User: What is the target, and where does the binder sit?

Reply: It is a glutaredoxin domain-containing protein from Bacillaceae. The site takes in the target's loops around Cys14, Phe52 and Met67, with neighbouring helices and strands. Every structure and binding effect here is computed, not measured.

User: The binder is a nanobody, and both chains are numbered sequentially.

Target: MSKKDVLIYISSNCQRNNRLLDQLDEWDINYEKKNVTENPEYMKELQGKGIFGTPVTFIDGEPILGMQKSKLKHALGIGKQSFGKN

Starting nanobody: QVQLVESGGGLVQAGGSLRLSCAASESISSFYIMGWFRQAPGPEREFVATIQIGGGITYYRNSVKGRFTISRDNAKNTVYLQMNNMKPEDTAVYYCAALSDPNKMRESDFDYWGQGTQVTVSS

The first mutant combines Tyr32Asp in CDR1 with Gln52Asn and Tyr59Asn in CDR2. Tyr32 and Gln52 hydrogen-bond to the backbone of target Thr54, while Tyr59 rests on target Met43 and Gly53. Do these changes improve predicted binding?

Reply: No, they make it worse, so the starting design remains the running best. The mutant has no reliable pose. All three side chains shrink and may fall short of their partners.

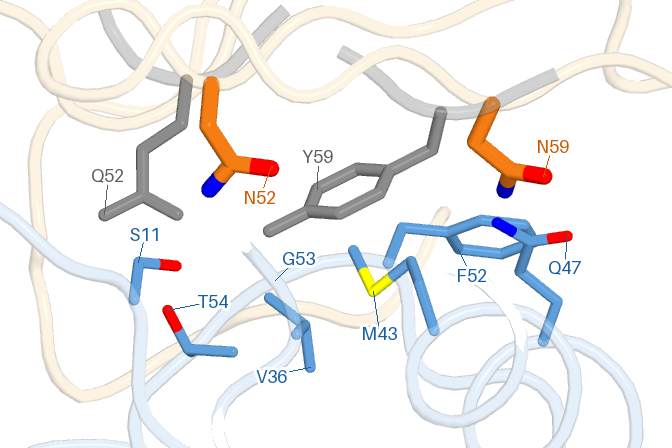
Tyr59Asn and Gln52Asn near target Met43, Gly53 and Thr54, with old side chains gray, new ones orange and target residues blue. Only one of the repeated predictions is pictured each time, with dashes for its possible hydrogen bonds; only those that persist from model to model count as bonds in the text.

User: In CDR3, Asn103 hydrogen-bonds to the backbone of target Met67 and touches target Gln68. Is Asn103Thr a stronger predicted binder than the running best?

Reply: No, weaker, and its placement is uncertain. Threonine's hydroxyl probably cannot stand in for the amide that reaches the target backbone.

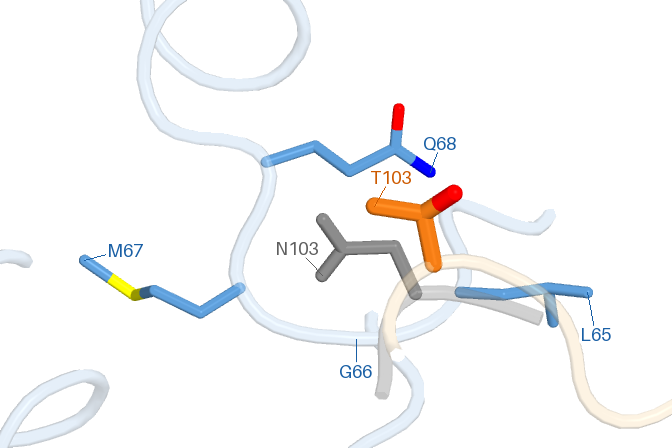
Asn103Thr beside target Met67 and Gln68.

User: Gly54 in CDR2 has no steady contact, and Pro102 in CDR3 lies against target Arg16. Is predicted binding diminished with Gly54Asp and Pro102Gly?

Reply: No, it is enhanced, and this becomes the running best. Asp54 hydrogen-bonds to the backbone of target Gln15, in a helix whose exposed amide groups may suit a carboxylate. Gly102 only grazes target Arg16, which Tyr32 now touches, and binder Met105 loses target Ile51 and Pro55. The new bond could explain the gain, but neither change is tested alone.

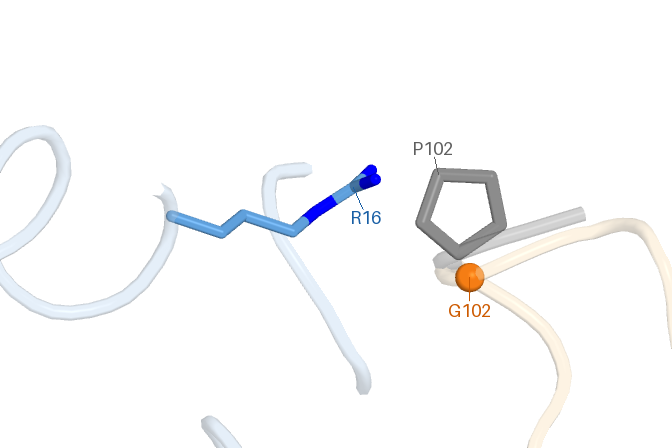
Pro102Gly beside target Arg16.

User: Tyr32 now contacts target Arg16 and Thr54, and Asp54 bonds to target Gln15. Do Tyr32Leu and Asp54Tyr improve modelled binding?

Reply: No, they make it far worse, leaving no dependable pose. Leucine cannot hydrogen-bond through its side chain, and tyrosine may be too bulky for the aspartate's place. Either could be responsible.

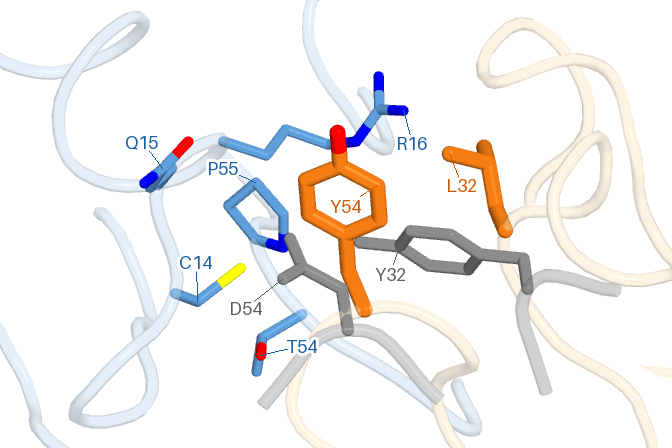
Tyr32Leu and Asp54Tyr near target Gln15, Arg16 and Thr54.

User: In CDR2, Gln52 bonds to the backbone of target Thr54, and Gly55 brushes target Asn13. Is the mutant with Gln52Met and Gly55Ser predicted to be stronger?

Reply: No, weaker. Met52 only skims target Thr54, and Ser55 finds no steady partner. Methionine has similar length but no amide, so the missing hydrogen bond is a plausible cause, though the serine may contribute.

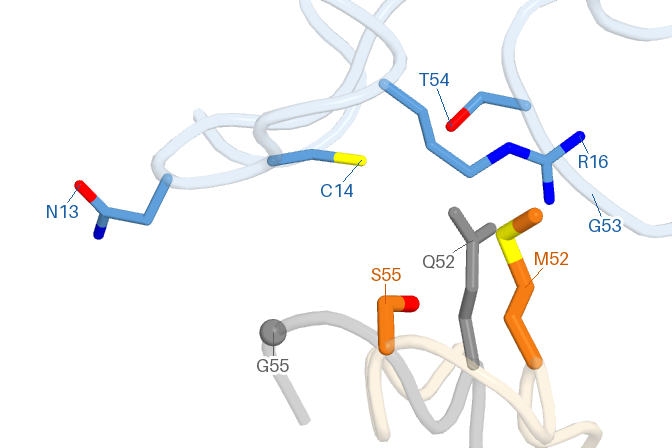
Gln52Met and Gly55Ser near target Asn13 and Thr54.

User: Ile33 in CDR1 lightly touches target Phe52 and Gly53, and Gly55 is close to target Asn13. Is predicted binding diminished with Ile33Val and Gly55Ser?

Reply: Yes, greatly, with no trustworthy pose. Such faint contacts do not explain the loss. Both mutants containing Ser55 fare poorly, so the loop may need glycine's flexibility.

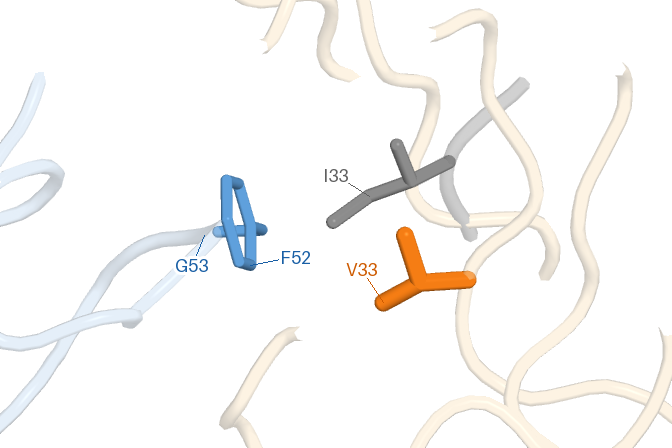
Ile33Val beside target Phe52 and Gly53.

User: Glu107 and Phe110 in CDR3 both lean on target Phe52. Do Glu107Leu and Phe110Gly improve predicted binding?

Reply: No, they make it much worse, and the complex has no well-defined arrangement. Glycine removes an entire ring beside target Phe52, probably leaving a gap, but this pair alone cannot assign the blame.

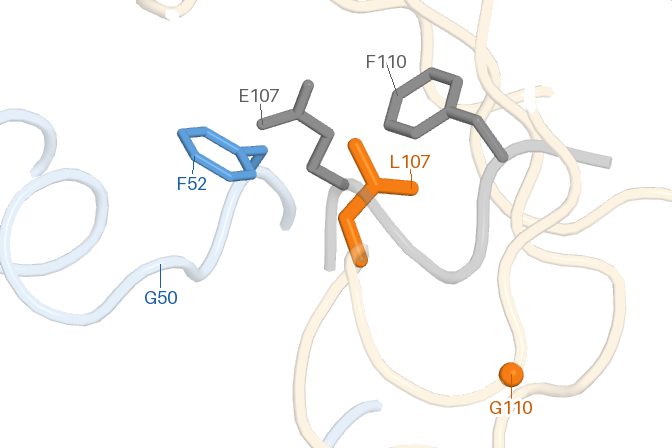
Glu107Leu and Phe110Gly near target Gly50 and Phe52.

User: Take Phe110Trp alone, at that same contact with target Phe52. Is it a stronger predicted binder than the running best?

Reply: No, weaker, and without a reliable pose. Being aromatic is apparently not enough, and the larger indole may not fit.

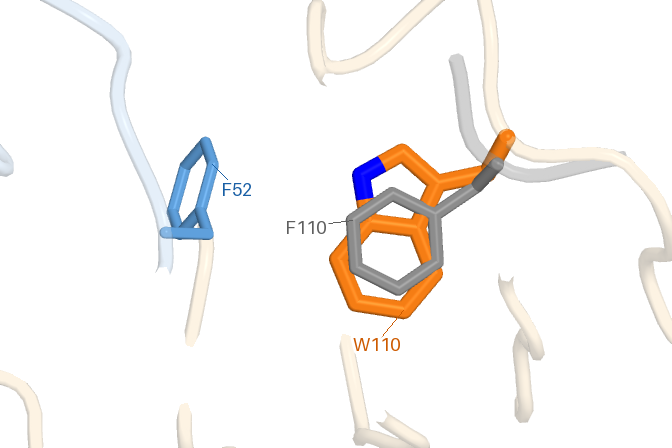
Phe110Trp laid onto the running best's pose, beside target Phe52.

User: Tyr59 currently rests on target Met43. Is predicted binding diminished in the Tyr59Ile mutant?

Reply: No, it is greatly enhanced, making this the running best. Ile59 contacts target Met43, Gln47 and Phe52. Nearby, binder Thr50 now meets target Phe52, and Ile57 meets target Val36 and Met43. A compact, branched hydrocarbon seems to fit this largely nonpolar patch and let its neighbours settle in.

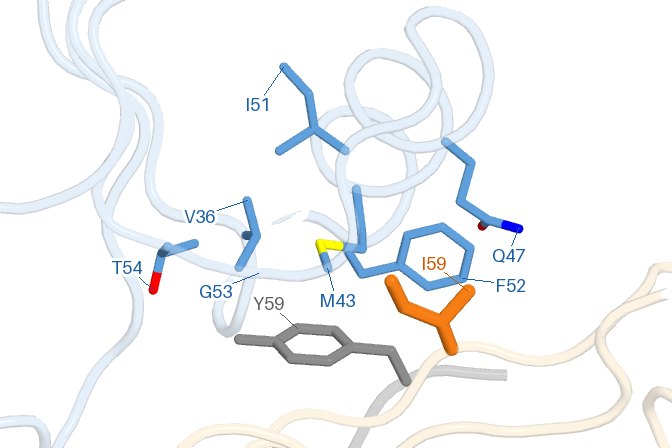
Tyr59Ile among target Val36, Met43, Gln47 and Phe52.

User: Met105 in CDR3 forms a backbone-to-backbone hydrogen bond with target Phe52 and lies on target Gly53, Thr54 and Leu65. Does Met105Leu improve predicted binding?

Reply: No, it makes it far worse. Leucine keeps those contacts, so they do not explain the drop, although Phe110 loses target Phe52. Perhaps the branched side chain fits less comfortably than flexible methionine and shifts the loop.

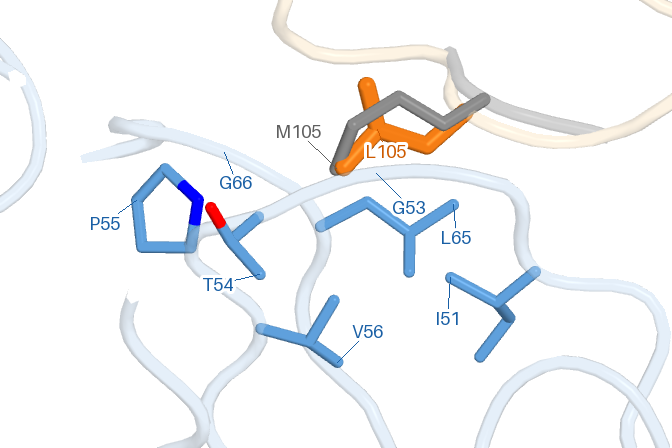
Met105Leu among target Gly53, Thr54 and Leu65.

User: Thr58 in CDR2 grazes target Met43, Gly102 skims target Arg16, Leu65 and Gly66, and Phe110 meets target Phe52. Is the mutant with Thr58Pro, Gly102Tyr and Phe110Leu predicted to be stronger?

Reply: No, far weaker, with no settled pose. Proline could distort the backbone, tyrosine could crowd the target, and leucine gives up ring contact. Their effects cannot be separated.

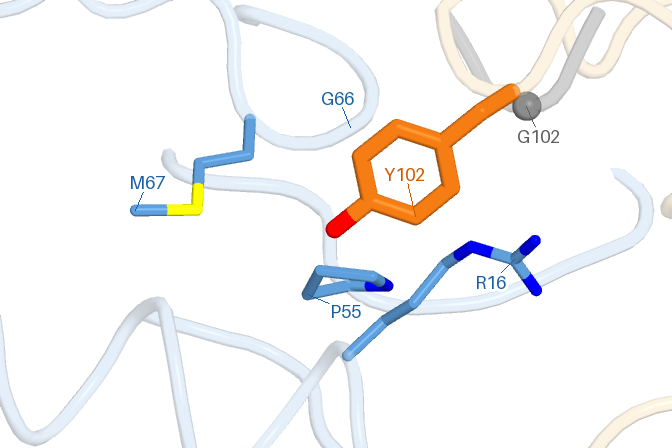
Gly102Tyr near target Arg16 and Gly66.

User: Glu107 sits against target Phe52. Is predicted binding diminished by Glu107Leu alone?

Reply: No, it is about the same, and the running best stays. Leu107 also touches target Phe52. Gly102 gains a backbone hydrogen bond to target Arg16, and Met105 regains target Ile51 and Pro55. However, Ile33 and Thr50 lose target Phe52, and Tyr60 loses a backbone bond to target Gln47. The charge seems dispensable, which points to Phe110Gly as the trouble in the earlier pair.

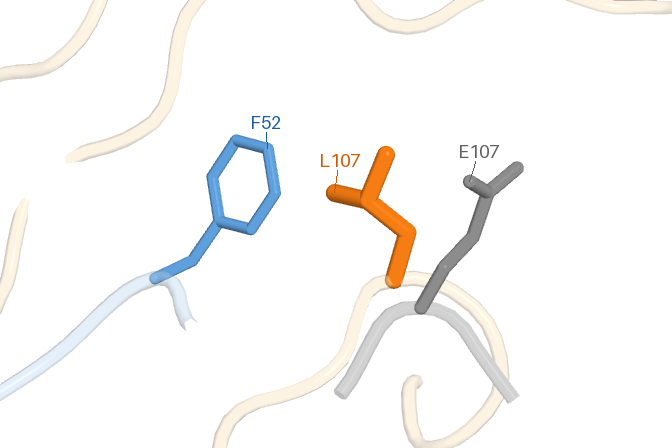
Glu107Leu beside target Phe52.

User: Gly55 brushes target Ser12 and Asn13, and Ile59 covers target Met43, Gln47 and Phe52. Asn103 bonds to target Arg16 and the Met67 backbone. Do Gly55Thr, Ile59Glu and Asn103Gln improve predicted binding?

Reply: No, they make it much worse, and no convincing pose emerges. Glutamate brings charge to a nonpolar patch, threonine restricts the loop, and glutamine may overshoot asparagine's partners. Any could contribute.

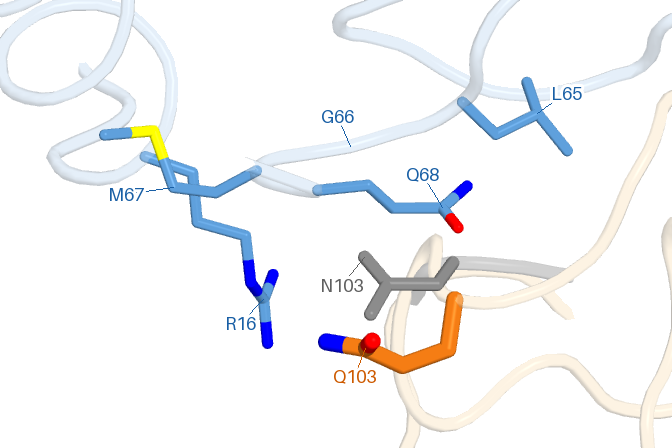
Asn103Gln near target Arg16, Met67 and Gln68.

User: Ile57 touches target Val36 and Met43, Ile59 touches target Met43, Gln47 and Phe52, and Phe110 shares that ring. Is the mutant with Ile57Val, Ile59Val and Phe110Tyr a stronger predicted binder?

Reply: No, far weaker. Both valines keep their partners, but Tyr110 has no steady contact. Ile33 also loses target Phe52, and Asn103 its bond to target Arg16. Looser packing by the valines, the added hydroxyl, or both may be at fault.

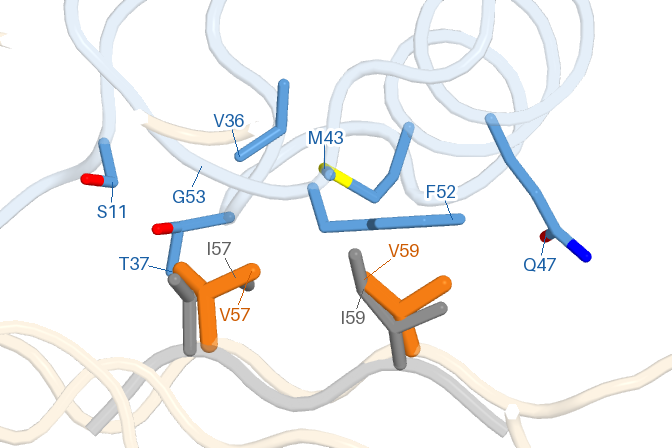
Ile59Val and Ile57Val near target Val36, Met43, Gln47 and Phe52.

User: Arg106 in CDR3 hydrogen-bonds to the backbone of target Lys49. Is predicted binding diminished in the Arg106Ser mutant?

Reply: Yes, sharply. Serine loses the bond and only brushes target Gly50 and Phe52. Reaching that backbone carbonyl probably takes a long hydrogen-bond donor.

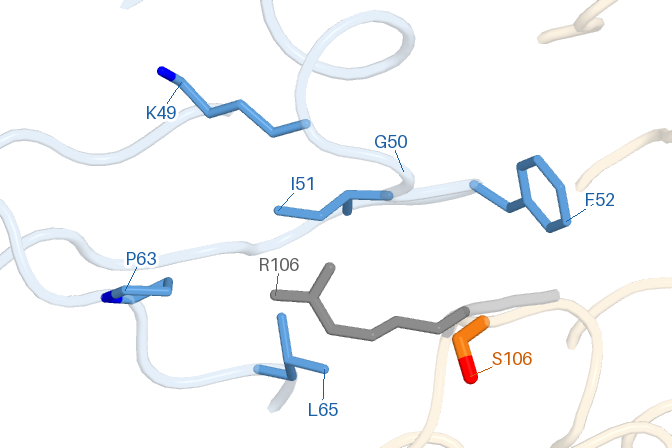
Arg106Ser near target Lys49, Gly50 and Phe52.

User: Thr50 in CDR2 touches target Phe52, Ile59 lies on the target's Met43 patch, and Asn103 bonds to target Arg16 and Met67. Do Thr50Gly, Ile59Asp and Asn103Gln improve modelled binding?

Reply: No, they make it far worse, with no credible pose. An acid at 59 again accompanies a large loss, but so does Gln103, and glycine removes a contact, so the cause remains open.

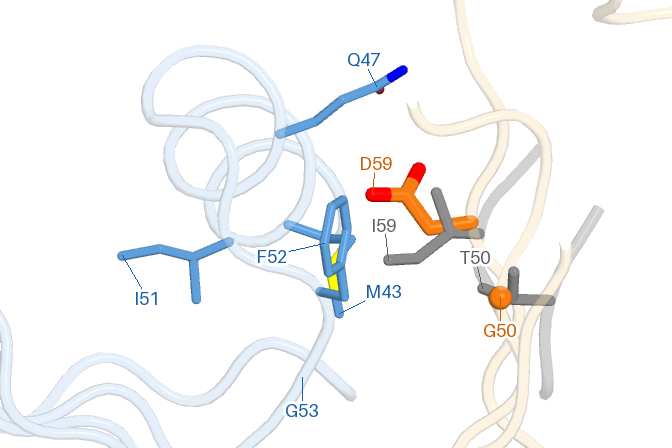
Ile59Asp and Thr50Gly near target Met43, Gln47 and Phe52.

User: Tyr32 contacts target Arg16 and Thr54, Ile57 touches target Val36 and Met43, and Glu107 meets target Phe52. Is the mutant with Tyr32His, Ile57Leu and Glu107Leu predicted to be stronger?

Reply: Yes, stronger, and all three changes enter the running best. His32 only grazes tyrosine's partners, Leu57 lies on target Ser11 and Val36, and Leu107 keeps target Phe52. Asp54 and Gly102 gain hydrogen bonds to target Arg16, and Met105 gains target Ile51, while Ile33, Thr50 and Tyr60 lose contacts as they do with Glu107Leu alone. Since that change is neutral by itself, the gain probably involves His32, Leu57 or the combination.

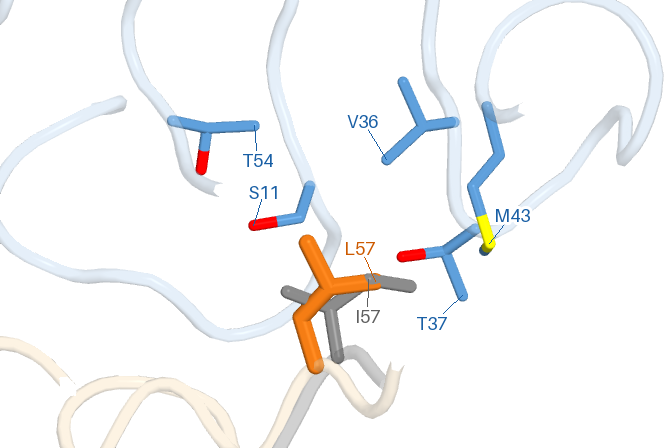
Ile57Leu near target Ser11, Val36 and Met43.

User: Ile33 skims target Phe52 and Gly53, and Leu57 touches target Ser11 and Val36. Met105 spans target Ile51, Gly53 through Val56, and Leu65. Is predicted binding diminished with Ile33Ala, Leu57Trp and Met105Ser?

Reply: Yes, severely. Ser105 keeps the backbone bond to target Phe52 but packs only against target Gly53, and Ala33 has no steady contact. Trp57 adds target Met43, Gly53 and Thr54, while Ile59 loses target Met43. Emptying methionine's space is a likely cost, though tryptophan may also crowd its neighbour.

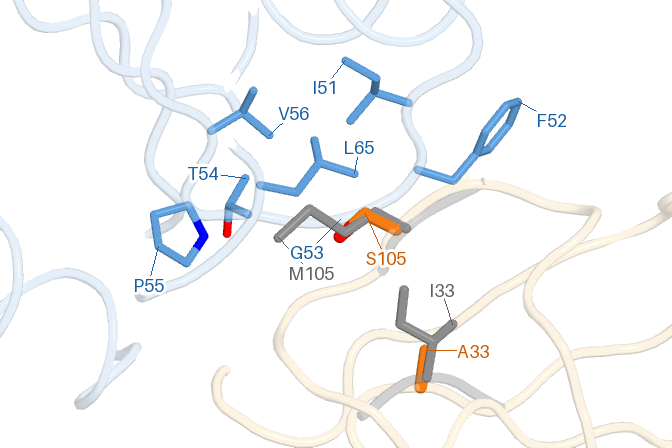
Met105Ser and Ile33Ala near target Ile51, Phe52, Gly53 and Leu65.

User: Ile59 contacts target Met43, Gln47 and Phe52, and Leu107 also rests on that ring. Do Ile59Leu and Leu107Trp improve predicted binding?

Reply: No, they make it far worse. Both new residues keep the same partners, but framework Phe47 loses target Phe52. Altered branching or added bulk may disturb the fit around the ring, though the contacts do not show which.

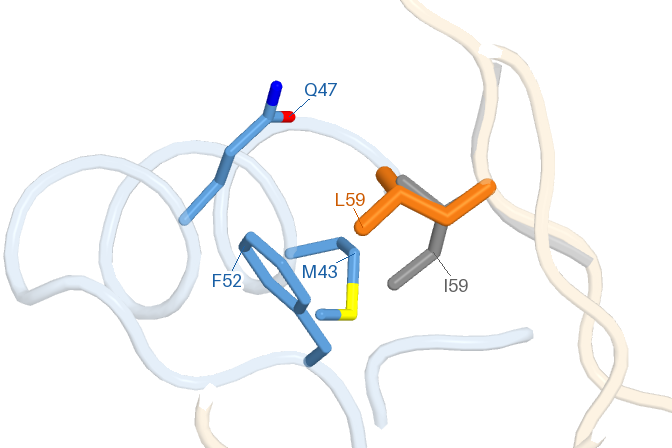
Ile59Leu beside target Met43, Gln47 and Phe52.

User: Which design comes out best overall?

Reply: The one carrying Tyr32His, Gly54Asp, Ile57Leu, Tyr59Ile, Pro102Gly and Glu107Leu. It is predicted to bind far better than the start, with a confidently modelled interface.

Its sequence is: QVQLVESGGGLVQAGGSLRLSCAASESISSFHIMGWFRQAPGPEREFVATIQIDGGLTIYRNSVKGRFTISRDNAKNTVYLQMNNMKPEDTAVYYCAALSDGNKMRLSDFDYWGQGTQVTVSS

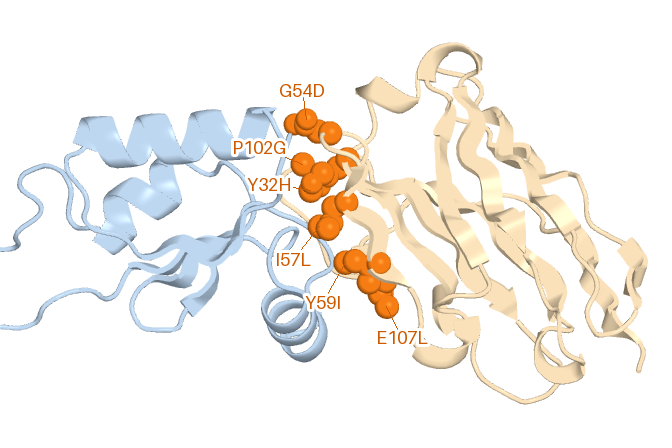
The whole final complex, with the target pale blue, the binder pale orange and side chains that differ from the start as orange spheres.

User: What does this target want from a binder?

Reply: The predictions favor closely fitted nonpolar side chains around target Phe52 and Met43. Isoleucine at binder position 59 gives the clearest gain, with Phe47 and Leu57 nearby. Position 107 accepts leucine or glutamate. Phenylalanine is preferred at 110, although it is not among the final design's main contacts. Met105 supplies a long, flexible side chain across the target's central loop and Leu65.

Around that core, they favor polar groups that reach the target's backbone: binder Gln52 to Thr54, Asp54 to Gln15 and Arg16, Asn103 to Met67, and Arg106 to Lys49. The evidence is most direct for Asn103 and Arg106, each changed alone.

They disfavor leucine at 105, tryptophan at 110, threonine at 103 and serine at 106. With less certainty, because these changes come in groups, they also argue against acids at 59, bulky rings at 54, 57, 102 or 107, and replacing Gly55. Even similar side chains that keep the same partners can fit less well.